Engineer: The target is a Runella protein annotated as polyketide cyclase / dehydrase and lipid transport.

Target sequence: MATKNLLLNHSFTCDLARVYDFILDFRKFGEFHPYMVNVHELKKTATNGIEYQVNEEVLLLGFLKMRPEYNVEVLEIEKDKHVRYVSNVKGGIVLVIDFNFVYDKNTNQVELAEHIVVKGNRWLIAYFITLLKKAHLQLFDNLAGSL

Starting minibinder: NEEEFTPEERAQYVEFARELVRLRLARGGGVSLAEVERRLRAALGPPAAAARIEVWREVVAELQQ

Analyst: Every structure and binding effect we discuss is a computed prediction, with no measurement behind it.

Engineer: Binder V31 sits in a loop against target F63. What does V31I do to predicted affinity?

Analyst: Nothing meaningful. Isoleucine still meets F63, and binder L40 picks up target Y127. The extra carbon seems merely tolerated, so the start remains our template, the best design so far.

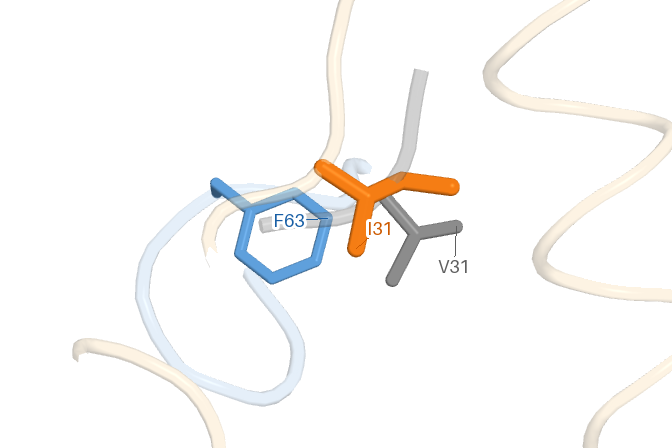
V31I beside target F63, with the old side chain gray, the new one orange and target residues blue. The close-ups each come from a single predicted structure, whose polar contacts are dashed; the description keeps to bonds found in a majority of the models.

Engineer: Y13, in the binder's first helix, lies against target W123 and L124. What would you anticipate from Y13F?

Analyst: A large decline in predicted binding. The variant cannot be placed reliably on the target. That suggests the hydroxyl matters, although tyrosine's contacts don't show why.

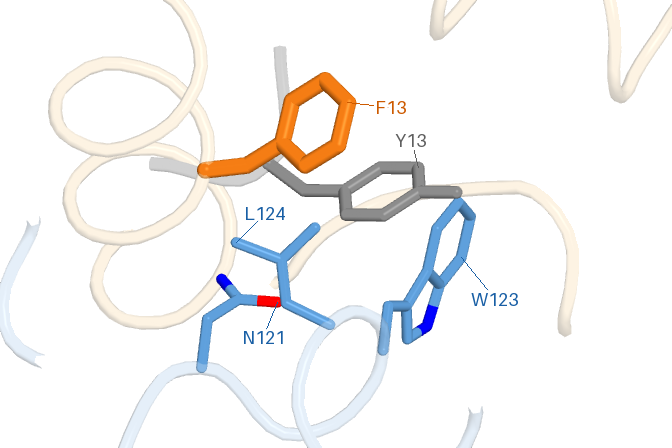
Y13F with target N121, W123 and L124.

Engineer: I only have budget for improvements. Does L20W qualify? That first-helix leucine touches target L64 and M66.

Analyst: It doesn't; predicted binding goes down. No dependable bound arrangement emerges, perhaps because tryptophan is too bulky for this hydrophobic patch.

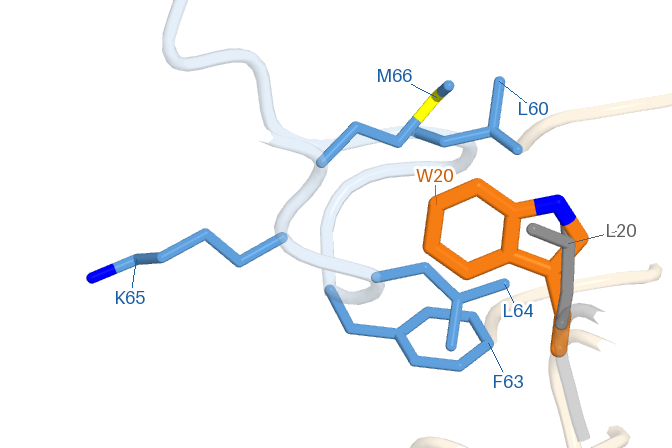
L20W among target L60, F63, L64, K65 and M66.

Engineer: F5, in the binder's opening loop, rests on target W123. Does F5A retain less predicted affinity than the template?

Analyst: No, it is predicted to hold much more, and becomes the template. Alanine still touches W123, while binder E9 gains contact with target N121 and a hydrogen bond to the backbone of target R122. Removing the ring may let this region settle closer.

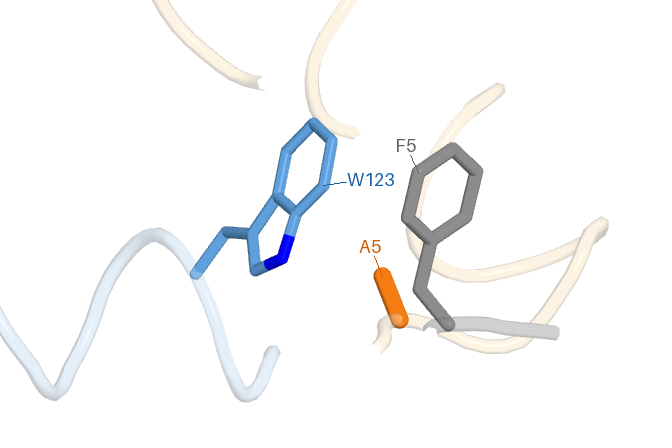
F5A next to target W123.

Engineer: Now take A5F, R39T, A43E and V55Y together. Binder A5 and third-helix V55 touch target W123. In the second helix, R39 meets target L61 and G62, and A43 meets target Y127 and T130. Up, down or flat?

Analyst: Predicted binding is far down, with no trustworthy placement. Restoring phenylalanine undoes a helpful mutation and probably contributes, but the blame can't be divided among the four.

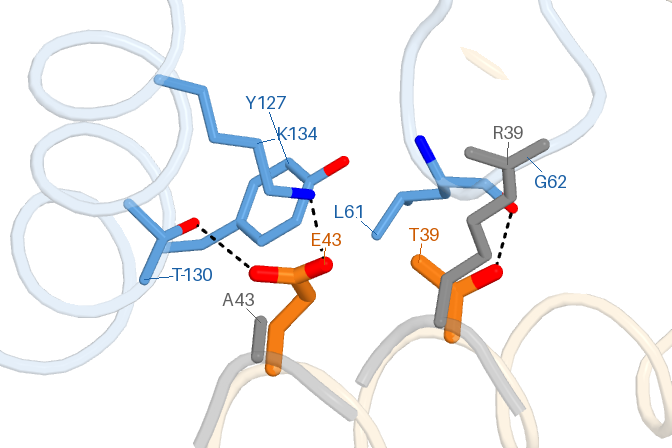
R39T and A43E with target L61, G62, Y127, T130 and K134.

Engineer: The backbone of binder loop residue E3 hydrogen-bonds to target W123. What does E3S do to affinity?

Analyst: Modelled affinity holds steady, so the template stays. Serine only grazes W123, and binder E4 loses its backbone bond to target R122. Those losses apparently cost little here.

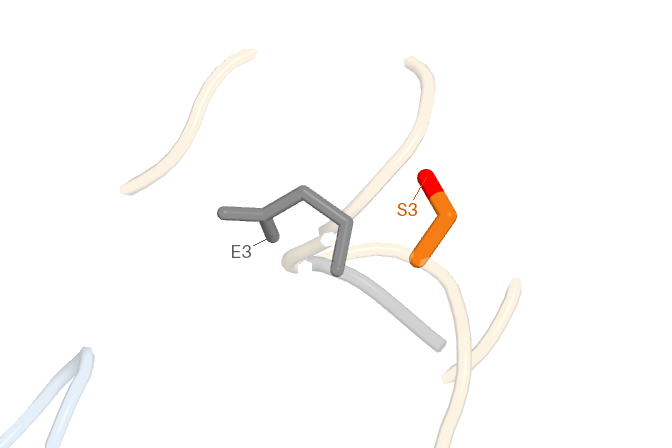
E3S, with no target residue near enough to draw.

Engineer: R52, in the binder's third helix, leans on target W123 and hydrogen-bonds to its backbone. What would you expect from R52E?

Analyst: A decline in computed binding. Glutamate keeps the contact but not the bond. Binder W56 also loses target F63, though binder E9 gains a bond to the backbone of target M1. Arginine's reach or positive charge may suit this spot.

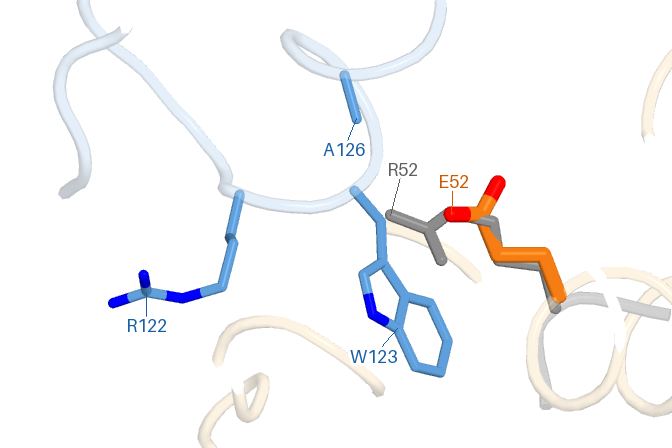
R52E near target R122, W123 and A126.

Engineer: First-helix E9 touches and hydrogen-bonds to target N121 and R122, and forms a salt bridge with the latter. Does E9Y earn a place in my budget?

Analyst: No, predicted binding falls sharply. Tyrosine still touches both and bonds to the backbone of target M1 and A2. However, the salt bridge goes, as do the hydrogen bonds from binder positions 9 and 4 to R122. The new bonds appear to be poor compensation.

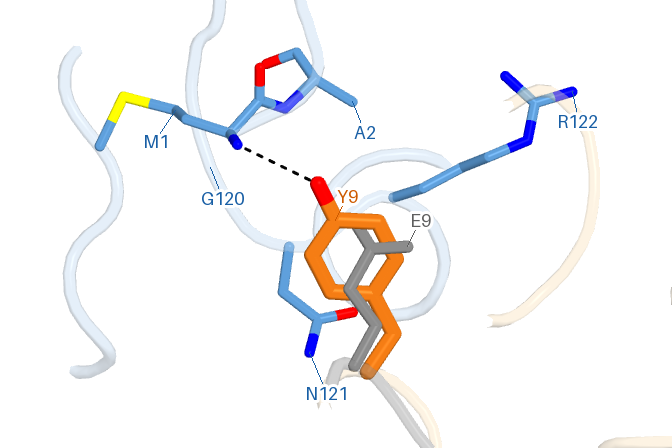
E9Y with target M1, A2, N121 and R122.

Engineer: Back to binder E3 and its backbone bond to target W123. Does E3D retain less affinity than the template?

Analyst: No, it is predicted to hold more, so we carry it forward. Aspartate keeps that bond, while binder E19 loses its salt bridge to target K90. A shorter acid may suit the loop, but the contacts don't explain the gain.

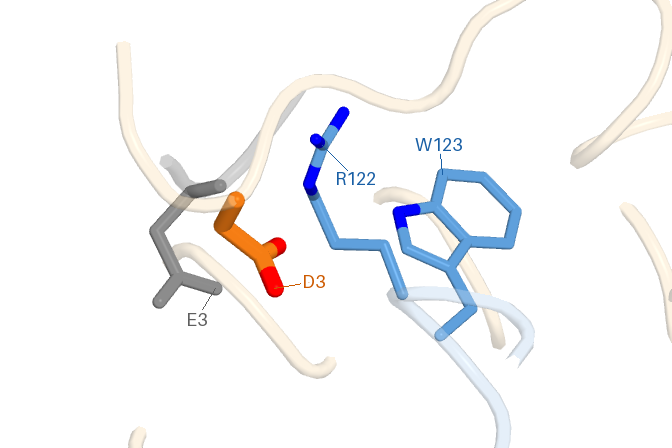
E3D beside target R122 and W123.

Engineer: E35, in the binder's second helix, touches target G62. Up, down or flat after E35R?

Analyst: Predicted binding is flat, and the template keeps glutamate. Arginine touches G62 too, which suggests this contact is indifferent to charge.

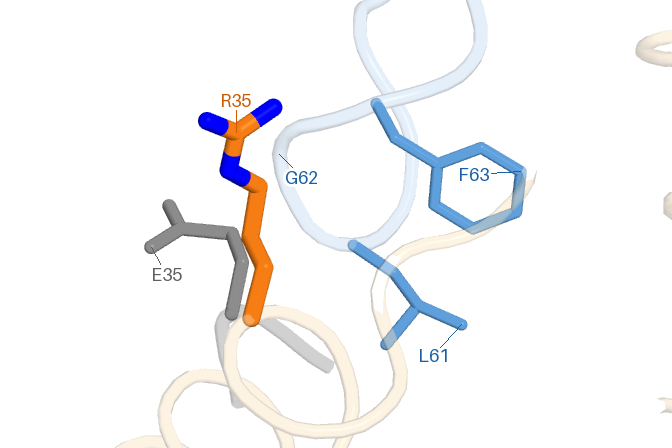
E35R alongside target L61, G62 and F63.

Engineer: Consider Y13F, A43P, R52F and V60L together. Binder Y13 touches target W123 and L124, A43 touches target Y127 and T130, and R52 touches W123. Third-helix V60 has no consistent partner. What happens to affinity?

Analyst: Computed affinity drops steeply. F13 keeps its partners, P43 meets target L61 and Y127, F52 moves to target L64, and binder L60 stays uninvolved. Binder E19 and R39 gain interactions, but L20 loses target L64, and R27 loses its bond to target K65. Y13F is a suspect because it is harmful alone, though this variant doesn't isolate it.

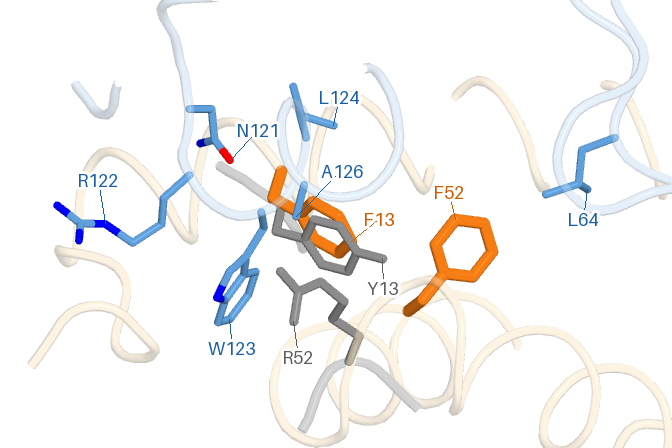
Y13F and R52F with target L64, W123, L124 and A126.

Engineer: First-helix R27 hydrogen-bonds to the backbone of target K65, but sits near the like charge of target R67. What would you anticipate from R27Y?

Analyst: A large predicted loss of binding. Tyrosine finds no lasting contact, although binder V55 gains one with target W123. Arginine's bond is probably worth more than any relief from repulsion.

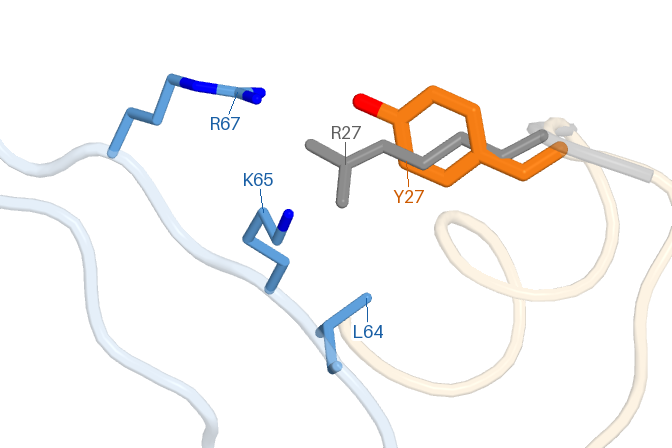
R27Y near target L64, K65 and R67.

Engineer: Binder R39 lies across target L61 and G62. Does R39V qualify for the budget?

Analyst: It doesn't; expected binding is flat. Valine keeps L61 and exchanges G62 for target Y127, plausibly an even trade.

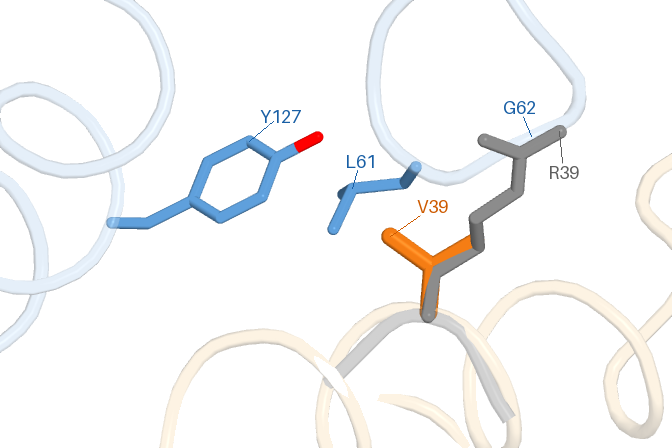
R39V with target L61, G62 and Y127.

Engineer: Next are E2D, A5P, E35R and A51P together. Binder loop residue E2 bonds through its backbone to target R122, A5 and third-helix A51 touch target W123, and E35 touches target G62. Does this variant retain less affinity?

Analyst: No, its predicted affinity is higher, and all four enter the template. D2 keeps the bond, both prolines touch W123, and R35 only brushes target L61 and G62. Proline restricts the backbone and might steady the binder around W123. E35R is neutral alone, but no single mutation can be credited.

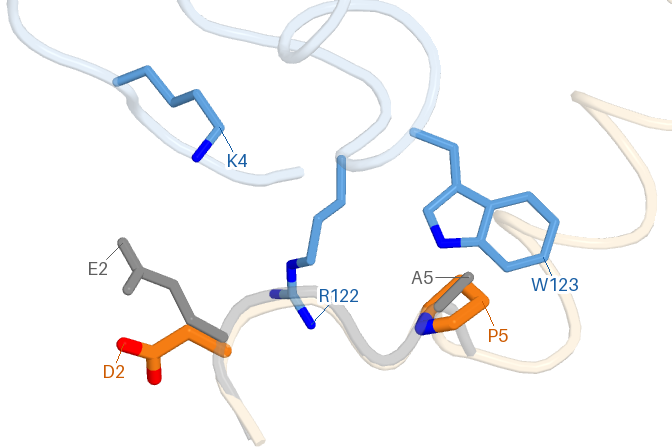
A5P and E2D with target K4, R122 and W123.

Engineer: Binder R52 still rests against target W123. Up, down or flat after R52F alone?

Analyst: Modelled binding is far down. Phenylalanine touches target W123 and A126, and binder R35 settles against target G62. However, binder D3 loses its bond to W123, and E9 no longer lies against target R122. The ring may disturb these neighbouring interactions.

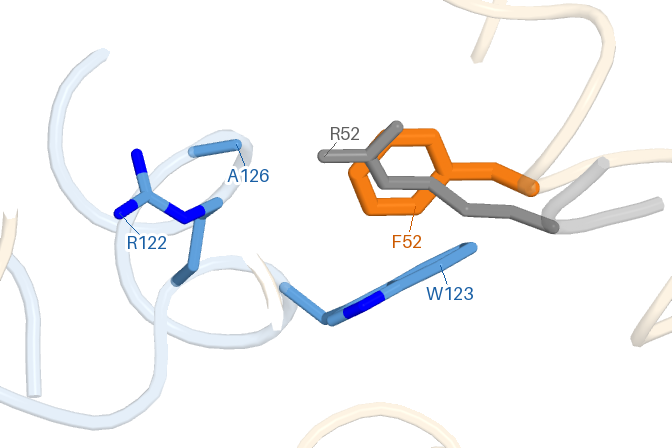
R52F beside target R122, W123 and A126.

Engineer: What does R52T do to affinity, at that same contact with target W123?

Analyst: It lowers predicted affinity. Threonine touches W123 and binder R35 again meets target G62, but binder D3 again loses its bond. With acidic, aromatic and small polar replacements all worse, simply touching W123 seems insufficient.

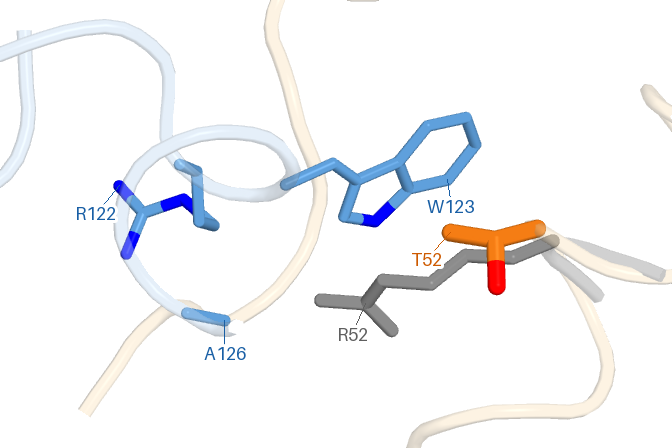
R52T beside target R122, W123 and A126.

Engineer: Returning to binder R39, against target L61 and G62, what would you expect from R39I?

Analyst: Essentially no change in predicted binding, so arginine stays. Like valine, isoleucine meets target L61 and Y127. Binder L20 adds target F63, and R35 adds target G62. A branched hydrocarbon apparently serves about as well as arginine's long stem.

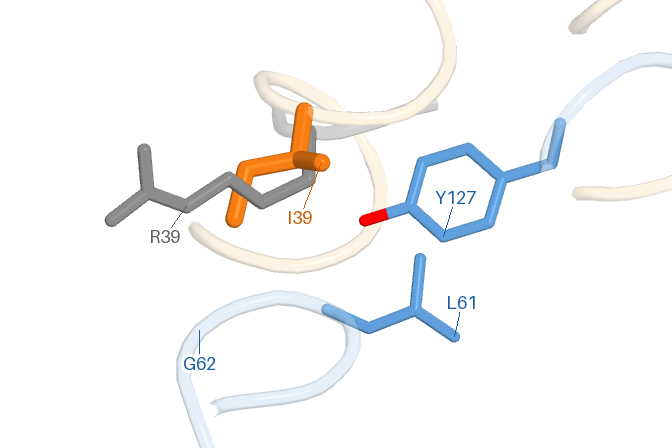
R39I with target L61, G62 and Y127.

Engineer: Does combining Y13T, R35Y, R52I and W56M merit my budget? Binder Y13 touches target W123 and L124, R35 skims target L61 and G62, R52 touches W123, and third-helix W56 meets target L61 and F63.

Analyst: No, predicted binding falls a long way. T13 hydrogen-bonds to target N121, Y35 meets F63, I52 only grazes W123 and L124, and M56 has no stable contact. Binder R27 and R39 gain bonds, while D3 and E9 lose some. Removing aromatic bulk at 13 and 56 may hurt, but the effects can't be separated.

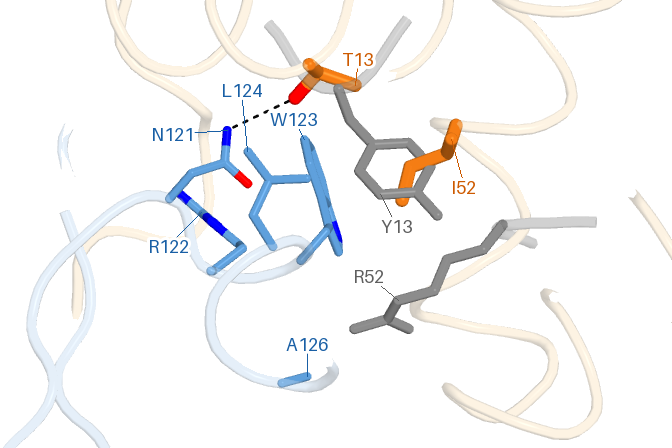
Y13T and R52I with target N121, R122, W123, L124 and A126.

Engineer: Which design comes out best overall?

Analyst: The current template, predicted to bind far better than the start. It differs by E2D, E3D, F5P, E35R and A51P.

Its sequence: NDDEPTPEERAQYVEFARELVRLRLARGGGVSLARVERRLRAALGPPAAAPRIEVWREVVAELQQ

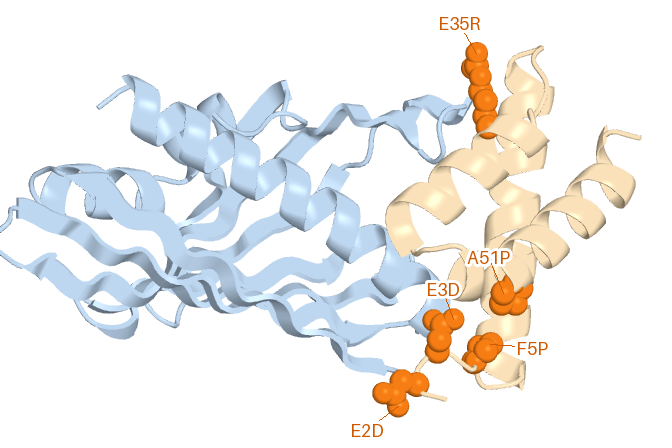
The final complex, with the target pale blue, the binder pale orange and side chains that differ from the start as orange spheres.

Engineer: What does this target want from a binder?

Analyst: The predictions favor covering two hydrophobic patches. Target W123 and L124 are met by binder P5, R10, Y13, F16, P51, R52 and V55. The patch around target L61, F63, L64 and M66 takes mostly nonpolar side chains, including binder L20, L23, V36, L40 and W56.

On the binder, they favor a compact residue at 5, aspartate at 3, tyrosine at 13 and arginine at 52. They also favor glutamate at 9, facing target N121 and R122, and arginine at 27, reaching the backbone of target K65. Binder positions 31, 35 and 39 tolerate the single mutations tried, without gain. The predictions argue against phenylalanine at 5 or 13, tyrosine at 9 or 27, tryptophan at 20, and replacing arginine at 52.